The target is the mRNA interferase RelE/StbE from Desulfovibrio.

Target sequence: MLKRRVTKDADKAIDKMPDKQFCQIYDAMEALRVNPEPEDSKELISNIRPKRRRKDIGEYRIIYWYDDECLYIDVIGKRNDKEVYKQAKRKGII

Starting nanobody, numbered sequentially along the chain: QVQLQESGGGLVQAGGSLRLSCAASGSIDILDIAGWYRQAPGKQREFVAISFDNVRRPAGSVKGRFTISRDNAKNTVYLQMNSLEPEDTAVYYCNVKYRGQTYWGQGTQVTVSA

The two are predicted to dock like this:
């Protein structure tokens, strides 16, 4: 099972969610530690390496990647919010 | 295997305090994820608080009154419950995720009298 590393921005985003959505995101992150490529995840279209993936949970999106040891959570935010896209671009992951 | 034992429940008057403990047995490290849920009669089980990494988050309904903490040396997670109200009456369950497995305790009854 993979270790978990969450960026400060992703932690803040999770902390601001209503309780129900917080629990759903938390459960999804735990599932990703066991299987980081579930059928409902997809690779991001980007030339940037390591290749990032996305997983949607309701109105939220997790942008992440992983190696042999660790799951890295880069961005969490609303799927339709340009802020998730802007954060990913600012971090250089797309 | 992980076994969880909740303790610290009981009967308390409104405005009182209780501290729940959840001790994990075996040679394990519960530094990962631990939390508390509760179920009142006739209601669905609801989130109370969770701890992982540097996160210590109470549910909105108990924020400011309940605090989750942990003692990693004892593999124990705590729920400090202050300013208890009759609406807090429920069976409280510890929940731990460890090495991809989810464990639940048997529950401890908390009853808050007016």
């Amino acid at each position: 099972m993979l270790k978990r590393r969450v960026t400060k921005d992703a932690d803040k985003a999770i902390d601001k969610m209503p309780d129900k959505q917080f629990c759903q995101i938390y459960d999804a992150m735990e599932a990703l530690r066991v299987n980081p490529e579930p059928e409902d995840s997809k690779e991001l279209i980007s030339n940037i390496r390591p290749k990032r993936r996305r997983k949607d949970i309701g109105e939220y999106r997790i942008i992440y990647w992983y190696d042999d040891e660790c799951l890295y959570i880069d961005v969490i935010g609303k799927r339709n919010d340009k802020e998730v896209y802007k954060q990913a671009k600012r971090k250089g992951i797309i | 295997q992980v076994q969880l034992q909740e303790s610290g429940g009981g009967l308390v008057q409104a405005g009182g305090s209780l501290r729940l403990s959840c001790a994990a047995s075996g040679s394990i490290d519960i530094l990962d994820i631990a939390g508390w849920y509760r179920q009142a009669p006739g209601k669905q089980r609801e989130f109370v608080a969770i701890s992982f990494d540097n996160v210590r988050r109470p549910a909105g309904s108990v924020k400011g009154r309940f605090t989750i903490s942990r003692d990693n040396a004892k593999n124990t997670v705590y729920l400090q419950m202050n300013s208890l109200e009759p609406e807090d009456t429920a069976v409280y369950y510890c929940n731990v995720k460890y090495r991809g497995q989810t464990y639940w305790g048997q529950g401890t009854q908390v009853t808050v009298s007016a």

Every structure and every effect on binding described here is a computed prediction, and none has been measured.

## Mutant 1: P58Y

What P58Y does, basically, is reduce predicted binding. Pro58, in the binder's CDR2, only grazes the target's Asp19. With tyrosine there, the model cannot place the binder reliably, so contacts offer no explanation. Proline's rigidity may help shape this stretch of backbone. The starting design remains the template.

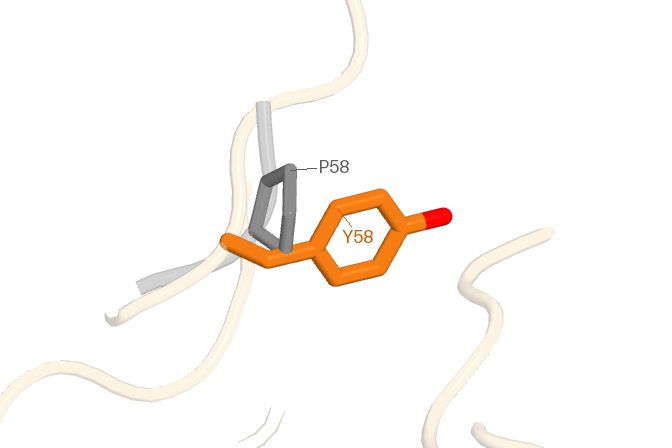
P58Y, with the old side chain in gray and the new in orange; target residues would be blue, but none is near enough to draw. The close-ups each come from a single predicted structure, whose polar contacts are dashed; the description keeps to bonds found in a majority of the models.

## Mutant 2: T102S

Once T102S is introduced, the modelled interaction persists essentially unaltered. Neither threonine nor serine at this CDR3 position keeps any contact with the target, so dropping a methyl group presumably matters little. The template keeps Thr102.

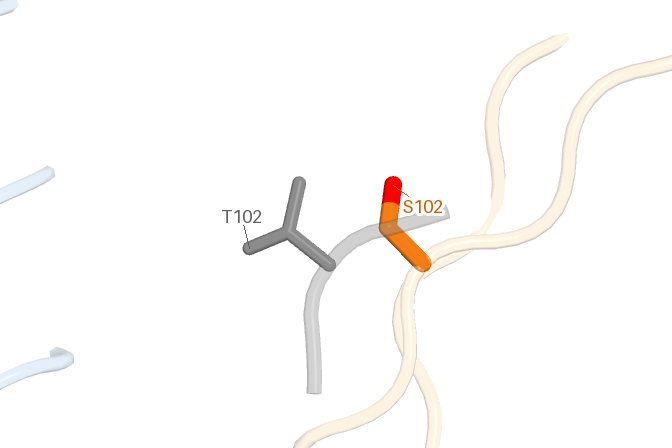
T102S, with no target residue near enough to draw.

## Mutant 3: I33A

Compared with the template, the I33A variant is predicted to bind far better. Ile33 in CDR1 rests against the target's Arg4, Tyr26 and Glu30, whereas alanine just brushes the first two.

The gains come in CDR2. The binder's Phe52 and Val55 now reach the target's Val6, and its Asp53 trades a salt bridge with Arg4 for a hydrogen bond to the Val6 backbone. The binder's Arg57 does lose a bond to the target's Asp15 backbone. My reading is that isoleucine props the surfaces apart, and trimming it lets CDR2 settle against the target's strand. This becomes the template.

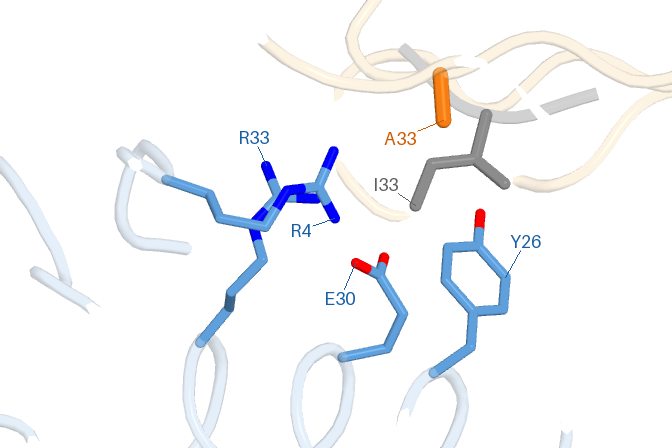
I33A beside the target's Arg4, Tyr26, Glu30 and Arg33.

## Mutant 4: A33L

When A33L is introduced, the predicted complex is much weaker. Leucine presses on the target's Tyr26 more than alanine does, but the binder's Asp32 and Asp53 lose their backbone hydrogen bonds with Arg4 and Val6, respectively. Asp53 returns to its salt bridge with Arg4. Restoring bulk seems to undo the closer fit, so Ala33 stays.

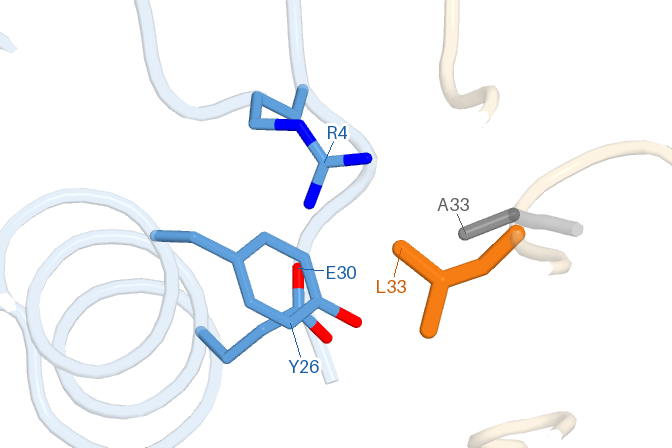
A33L beside the target's Arg4, Tyr26 and Glu30.

## Mutant 5: R57L and K97H

Computed for R57L with K97H: much weaker binding. Arg57 in CDR2 hydrogen-bonds to the backbone of the target's Ile14 and Met17, pairs with Asp19, and lies against Ile14 and Phe22. Leucine keeps only the nonpolar contacts. In CDR3, His97 touches the target's Tyr26 as lysine did and adds a hydrogen bond to it. The binder's Phe52 and Asp53 also let go of Val6.

The missing polar tip at 57 is a plausible cause, but the two mutations cannot be separated here. Neither is kept.

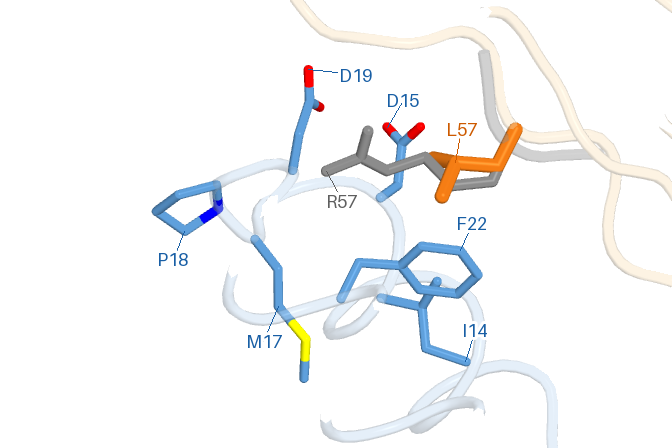
R57L beside the target's Ile14, Asp15, Met17, Asp19 and Phe22.

## Mutant 6: F52L

If F52L is engineered into this binder, the target is expected to find it a far looser partner. The ring of Phe52 in CDR2 spans the target's Arg4, Val6, Ile14, Phe22, Tyr26 and Met29, a largely hydrophobic patch shared between strand and helices. Leucine reaches only Arg4, Tyr26 and Met29, and the binder's Asp53 and Val55 lose Val6 too. It is apparently too small to fill the space, and Phe52 stays.

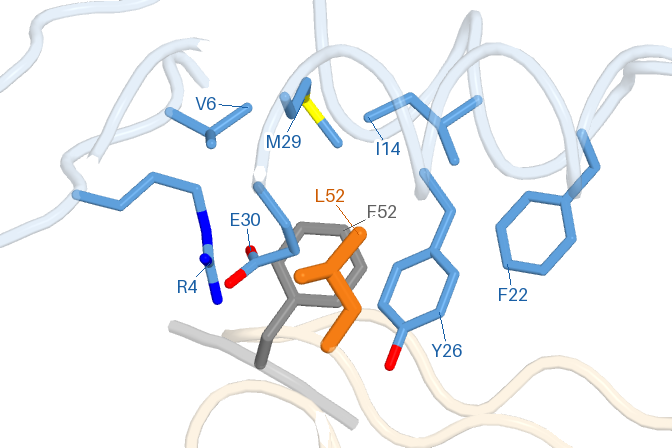
F52L among the target's Arg4, Val6, Ile14, Phe22, Tyr26 and Met29.

## Mutant 7: R57K

What R57K does, basically, is boost predicted binding. Lysine gives up the salt bridge to the target's Asp19, but hydrogen-bonds to the backbone of Asp15 as well as Ile14 and Met17, while still lying along Ile14 and Phe22. The binder's framework Lys63 also gains a bond to the Asp15 backbone.

These target residues sit where a helix ends, leaving carbonyls exposed, and a compact ammonium group probably nests among them better than arginine's flat guanidinium. Lys57 joins the template.

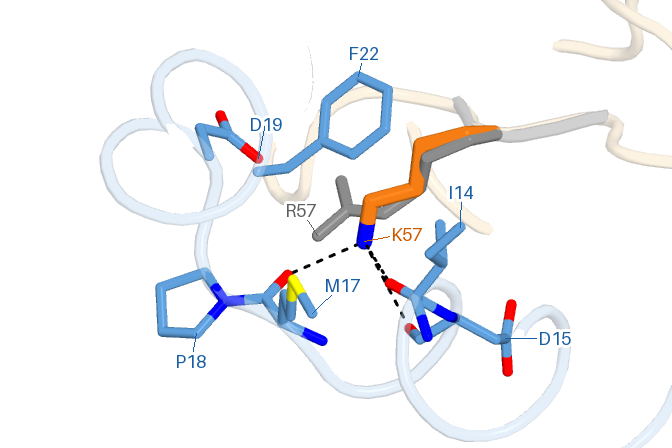
R57K beside the target's Ile14, Asp15, Met17, Asp19 and Phe22.

## Mutant 8: G100E

Once G100E is introduced, the predicted interaction stays about the same. Gly100 in CDR3 hardly meets the target's Met1, while glutamate leans on it and bonds to its backbone. Meanwhile the binder's Lys97 ends up near the target's similarly charged Arg33. That may offset the gain, or a contact with a chain end may simply be worth little. The template keeps Gly100.

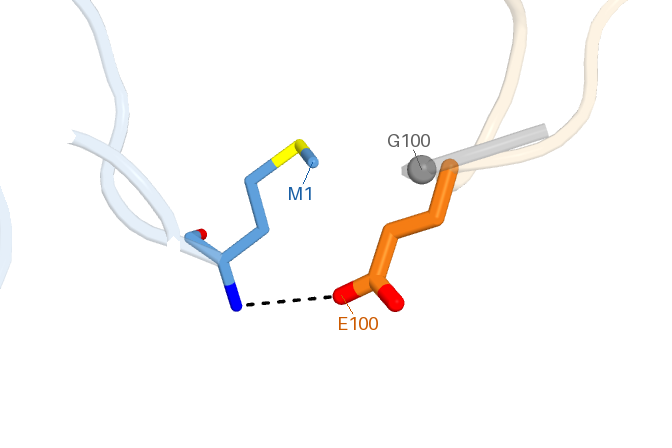
G100E beside the target's Met1.

## Mutant 9: K57H

The K57H variant is predicted to bind far worse than the template. Histidine touches the target's Ile14, Asp15 and Phe22 but makes none of lysine's backbone hydrogen bonds, and the binder's Asp32 loses its salt bridge to Arg4. Shorter, stiffer and mostly uncharged, histidine seems unable to satisfy the carbonyls at the helix end. Lys57 stays.

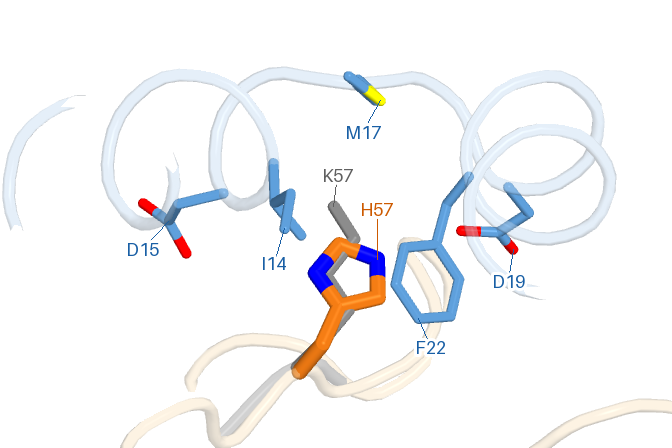
K57H beside the target's Ile14, Asp15, Met17 and Phe22.

## Mutant 10: A33W

When A33W is introduced, the modelled complex is much weaker. Tryptophan lies against the target's Tyr26 and hydrogen-bonds to it, but the binder's Ile50 loses Tyr26 and its Lys57 loses side-chain contact with Ile14. As with isoleucine and leucine, a big residue here seems to make its own contacts at its neighbors' expense. The template keeps Ala33.

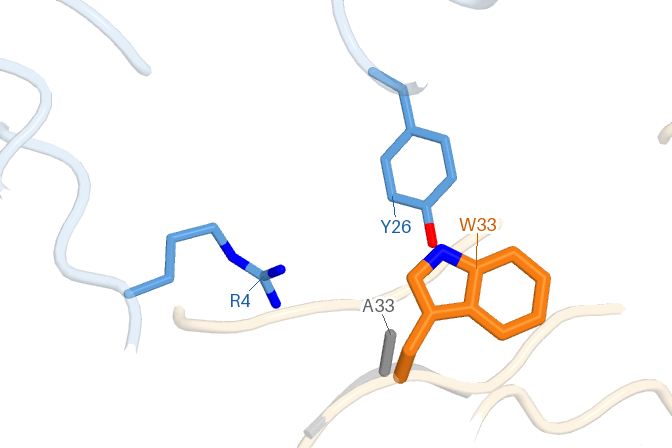
A33W beside the target's Arg4 and Tyr26.

## Mutant 11: F52I

Computed for F52I: much weaker binding. Isoleucine retains the target's Arg4 and Tyr26 but misses Val6, Phe22 and Met29. The binder's Asp32 also loses its salt bridge to Arg4, and its Asp53 comes away from Arg5. Together with the leucine result, this suggests that hydrophobicity alone cannot replace the ring's reach and flat shape. Phe52 stays.

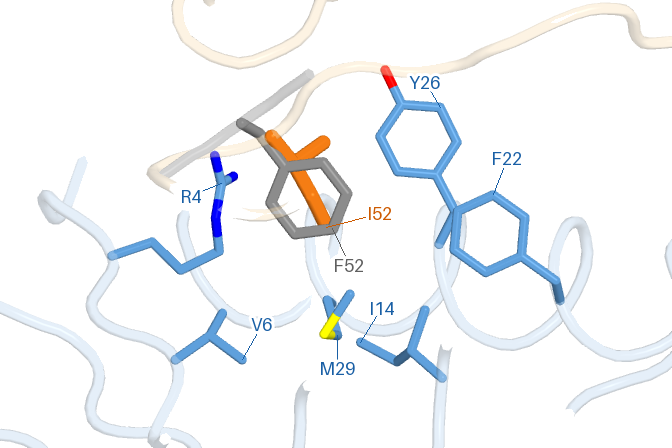
F52I among the target's Arg4, Val6, Phe22, Tyr26 and Met29.

## Mutant 12: A33T

If A33T is engineered into this binder, the target is expected to find it much the same partner. Where alanine makes only light contact, threonine hydrogen-bonds to the target's Arg4 and Tyr26 and sits against the tyrosine ring. It seems small enough to leave its neighbors undisturbed, though the added bonds bring no clear benefit. Ala33 remains in the template.

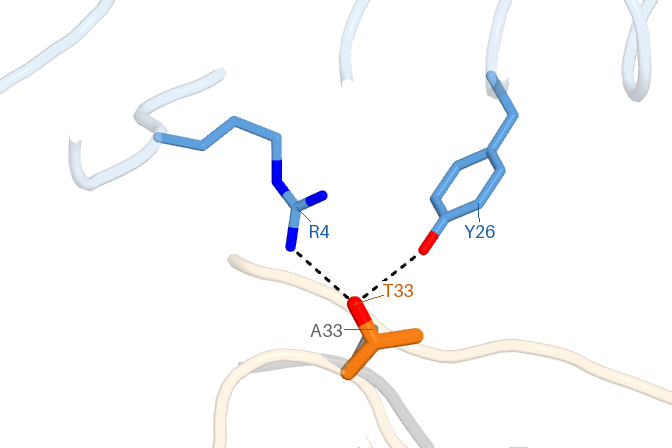
A33T beside the target's Arg4 and Tyr26.

## Mutant 13: D32S

What D32S does, basically, is reduce predicted binding. Asp32 in CDR1 forms salt bridges with the target's Arg4 and Arg33, plus a backbone hydrogen bond with Arg4. Serine manages only a hydrogen bond to Arg33. Other contacts shift both ways, but the simplest inference is that these arginines favor a negative charge between them. Asp32 stays.

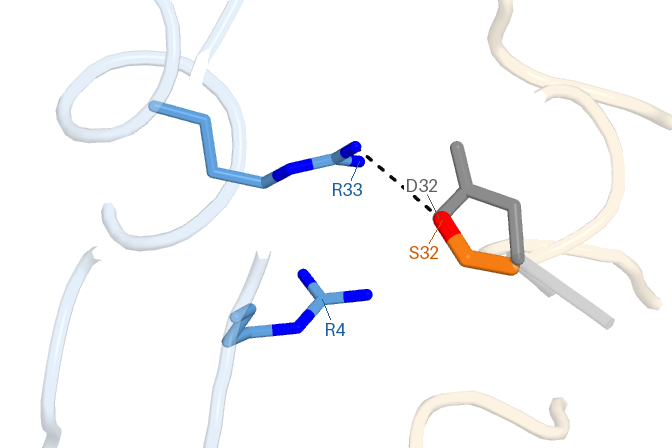
D32S beside the target's Arg4 and Arg33.

## Mutant 14: D53Q

Once D53Q is introduced, the modelled interaction weakens. Asp53 in CDR2 rests on the target's Arg5 and bonds to the Val6 backbone. Glutamine instead touches and hydrogen-bonds to Arg4 and Arg5, while the binder's Val55 loses Val6. The longer side chain may pull the loop out of position, and losing a negative charge beside arginines could also hurt. The template keeps Asp53.

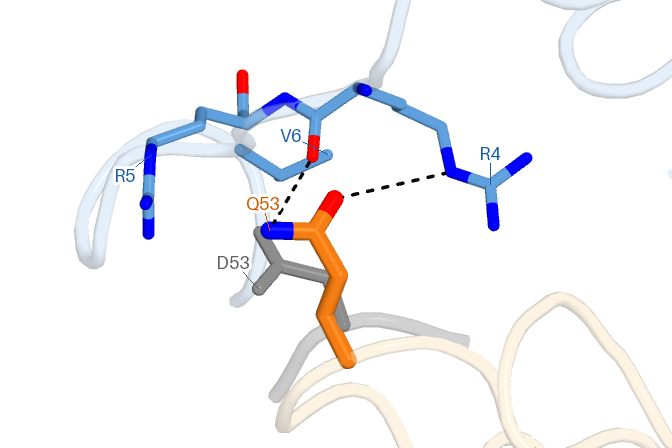
D53Q beside the target's Arg4, Arg5 and Val6.

## Mutant 15: I30E and N54I

Against the template, the variant carrying I30E and N54I is predicted to bind better. In CDR1, Ile30 has no lasting target contact, and its glutamate replacement only skims the target's Lys3. In CDR2, Asn54 hardly reaches the target's Asp11, whereas isoleucine nestles against Val6, Lys8 and Asp11. The binder's Ala33 also settles onto Tyr26.

Added packing around Val6 could explain the gain, and so could extra negative charge near a basic strand. Neither mutation is tested alone, and both enter the template.

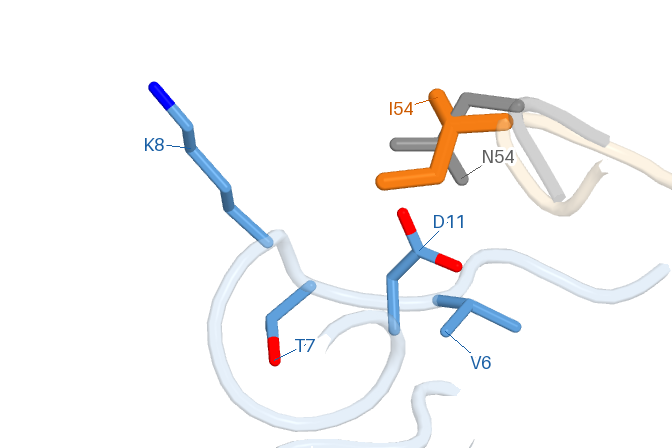
N54I beside the target's Val6, Thr7, Lys8 and Asp11.

## Mutant 16: V55I and K57R

When V55I and K57R are introduced, the predicted complex is much weaker. Val55 in CDR2 touches the target's Val6, Asp11 and Ile14, while isoleucine keeps only Asp11 and picks up Phe22. Arg57 preserves lysine's backbone bonds and regains the Asp19 salt bridge, but loses packing against Ile14.

The binder's Phe52 and Asp53 both release Val6, and its framework Phe47 gains the target's Asp19 and Cys23, suggesting a tilt away from the strand. Arginine already ranks below lysine in mutant 7, but each mutation's share here is unknown. Neither is kept.

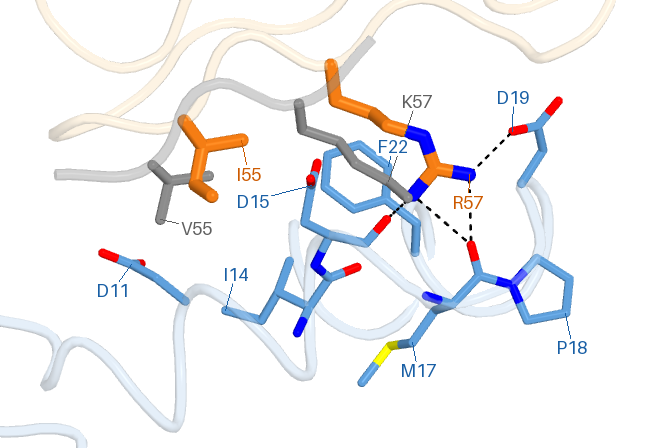
V55I and K57R beside the target's Asp11, Ile14, Asp15, Met17, Asp19 and Phe22.

## What this target wants

The best design is mutant 15, carrying I30E, I33A, N54I and R57K. It has a confidently modelled interface and is predicted to bind far better than the starting nanobody.

Final sequence: QVQLQESGGGLVQAGGSLRLSCAASGSIDELDAAGWYRQAPGKQREFVAISFDIVRKPAGSVKGRFTISRDNAKNTVYLQMNSLEPEDTAVYYCNVKYRGQTYWGQGTQVTVSA

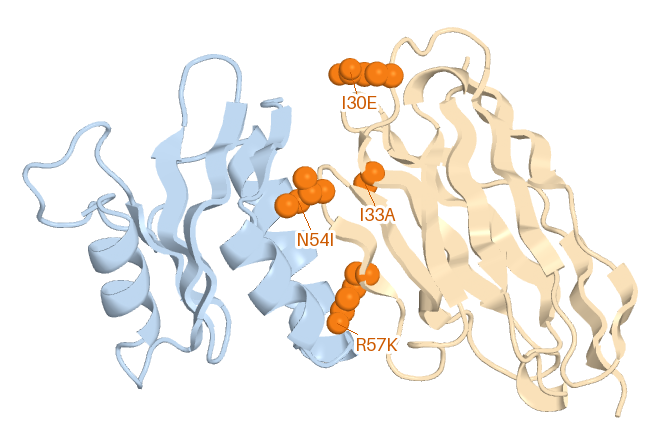
The final complex, with the target in pale blue, the binder in pale orange and side chains that differ from the start as orange spheres.

The predictions favor an interface carried mainly by CDR2. The binder's Phe52 supplies an aromatic ring for the patch around the target's Val6, Phe22, Tyr26 and Met29, supported by Ile50 and Phe47. A short Asp53 bonds to the Val6 backbone, and the nonpolar Ile54 and Val55 cover that residue, although neither is tested alone. At 57, lysine is preferred for capping the carbonyls of the target's Ile14, Asp15 and Met17.

In CDR1, the predictions favor an acid at 32, facing the target's Arg4 and Arg33, and a small residue at 33, either alanine or threonine. The changes tried at CDR3 positions 100 and 102 make little difference.

They disfavor bulk at 33, aliphatic replacements at 52, histidine at 57, serine at 32, glutamine at 53 and tyrosine at 58. Be wary, too, of any new contact or salt bridge that pulls CDR2 off the target's Val6, a recurring feature of the mutants predicted to bind worse.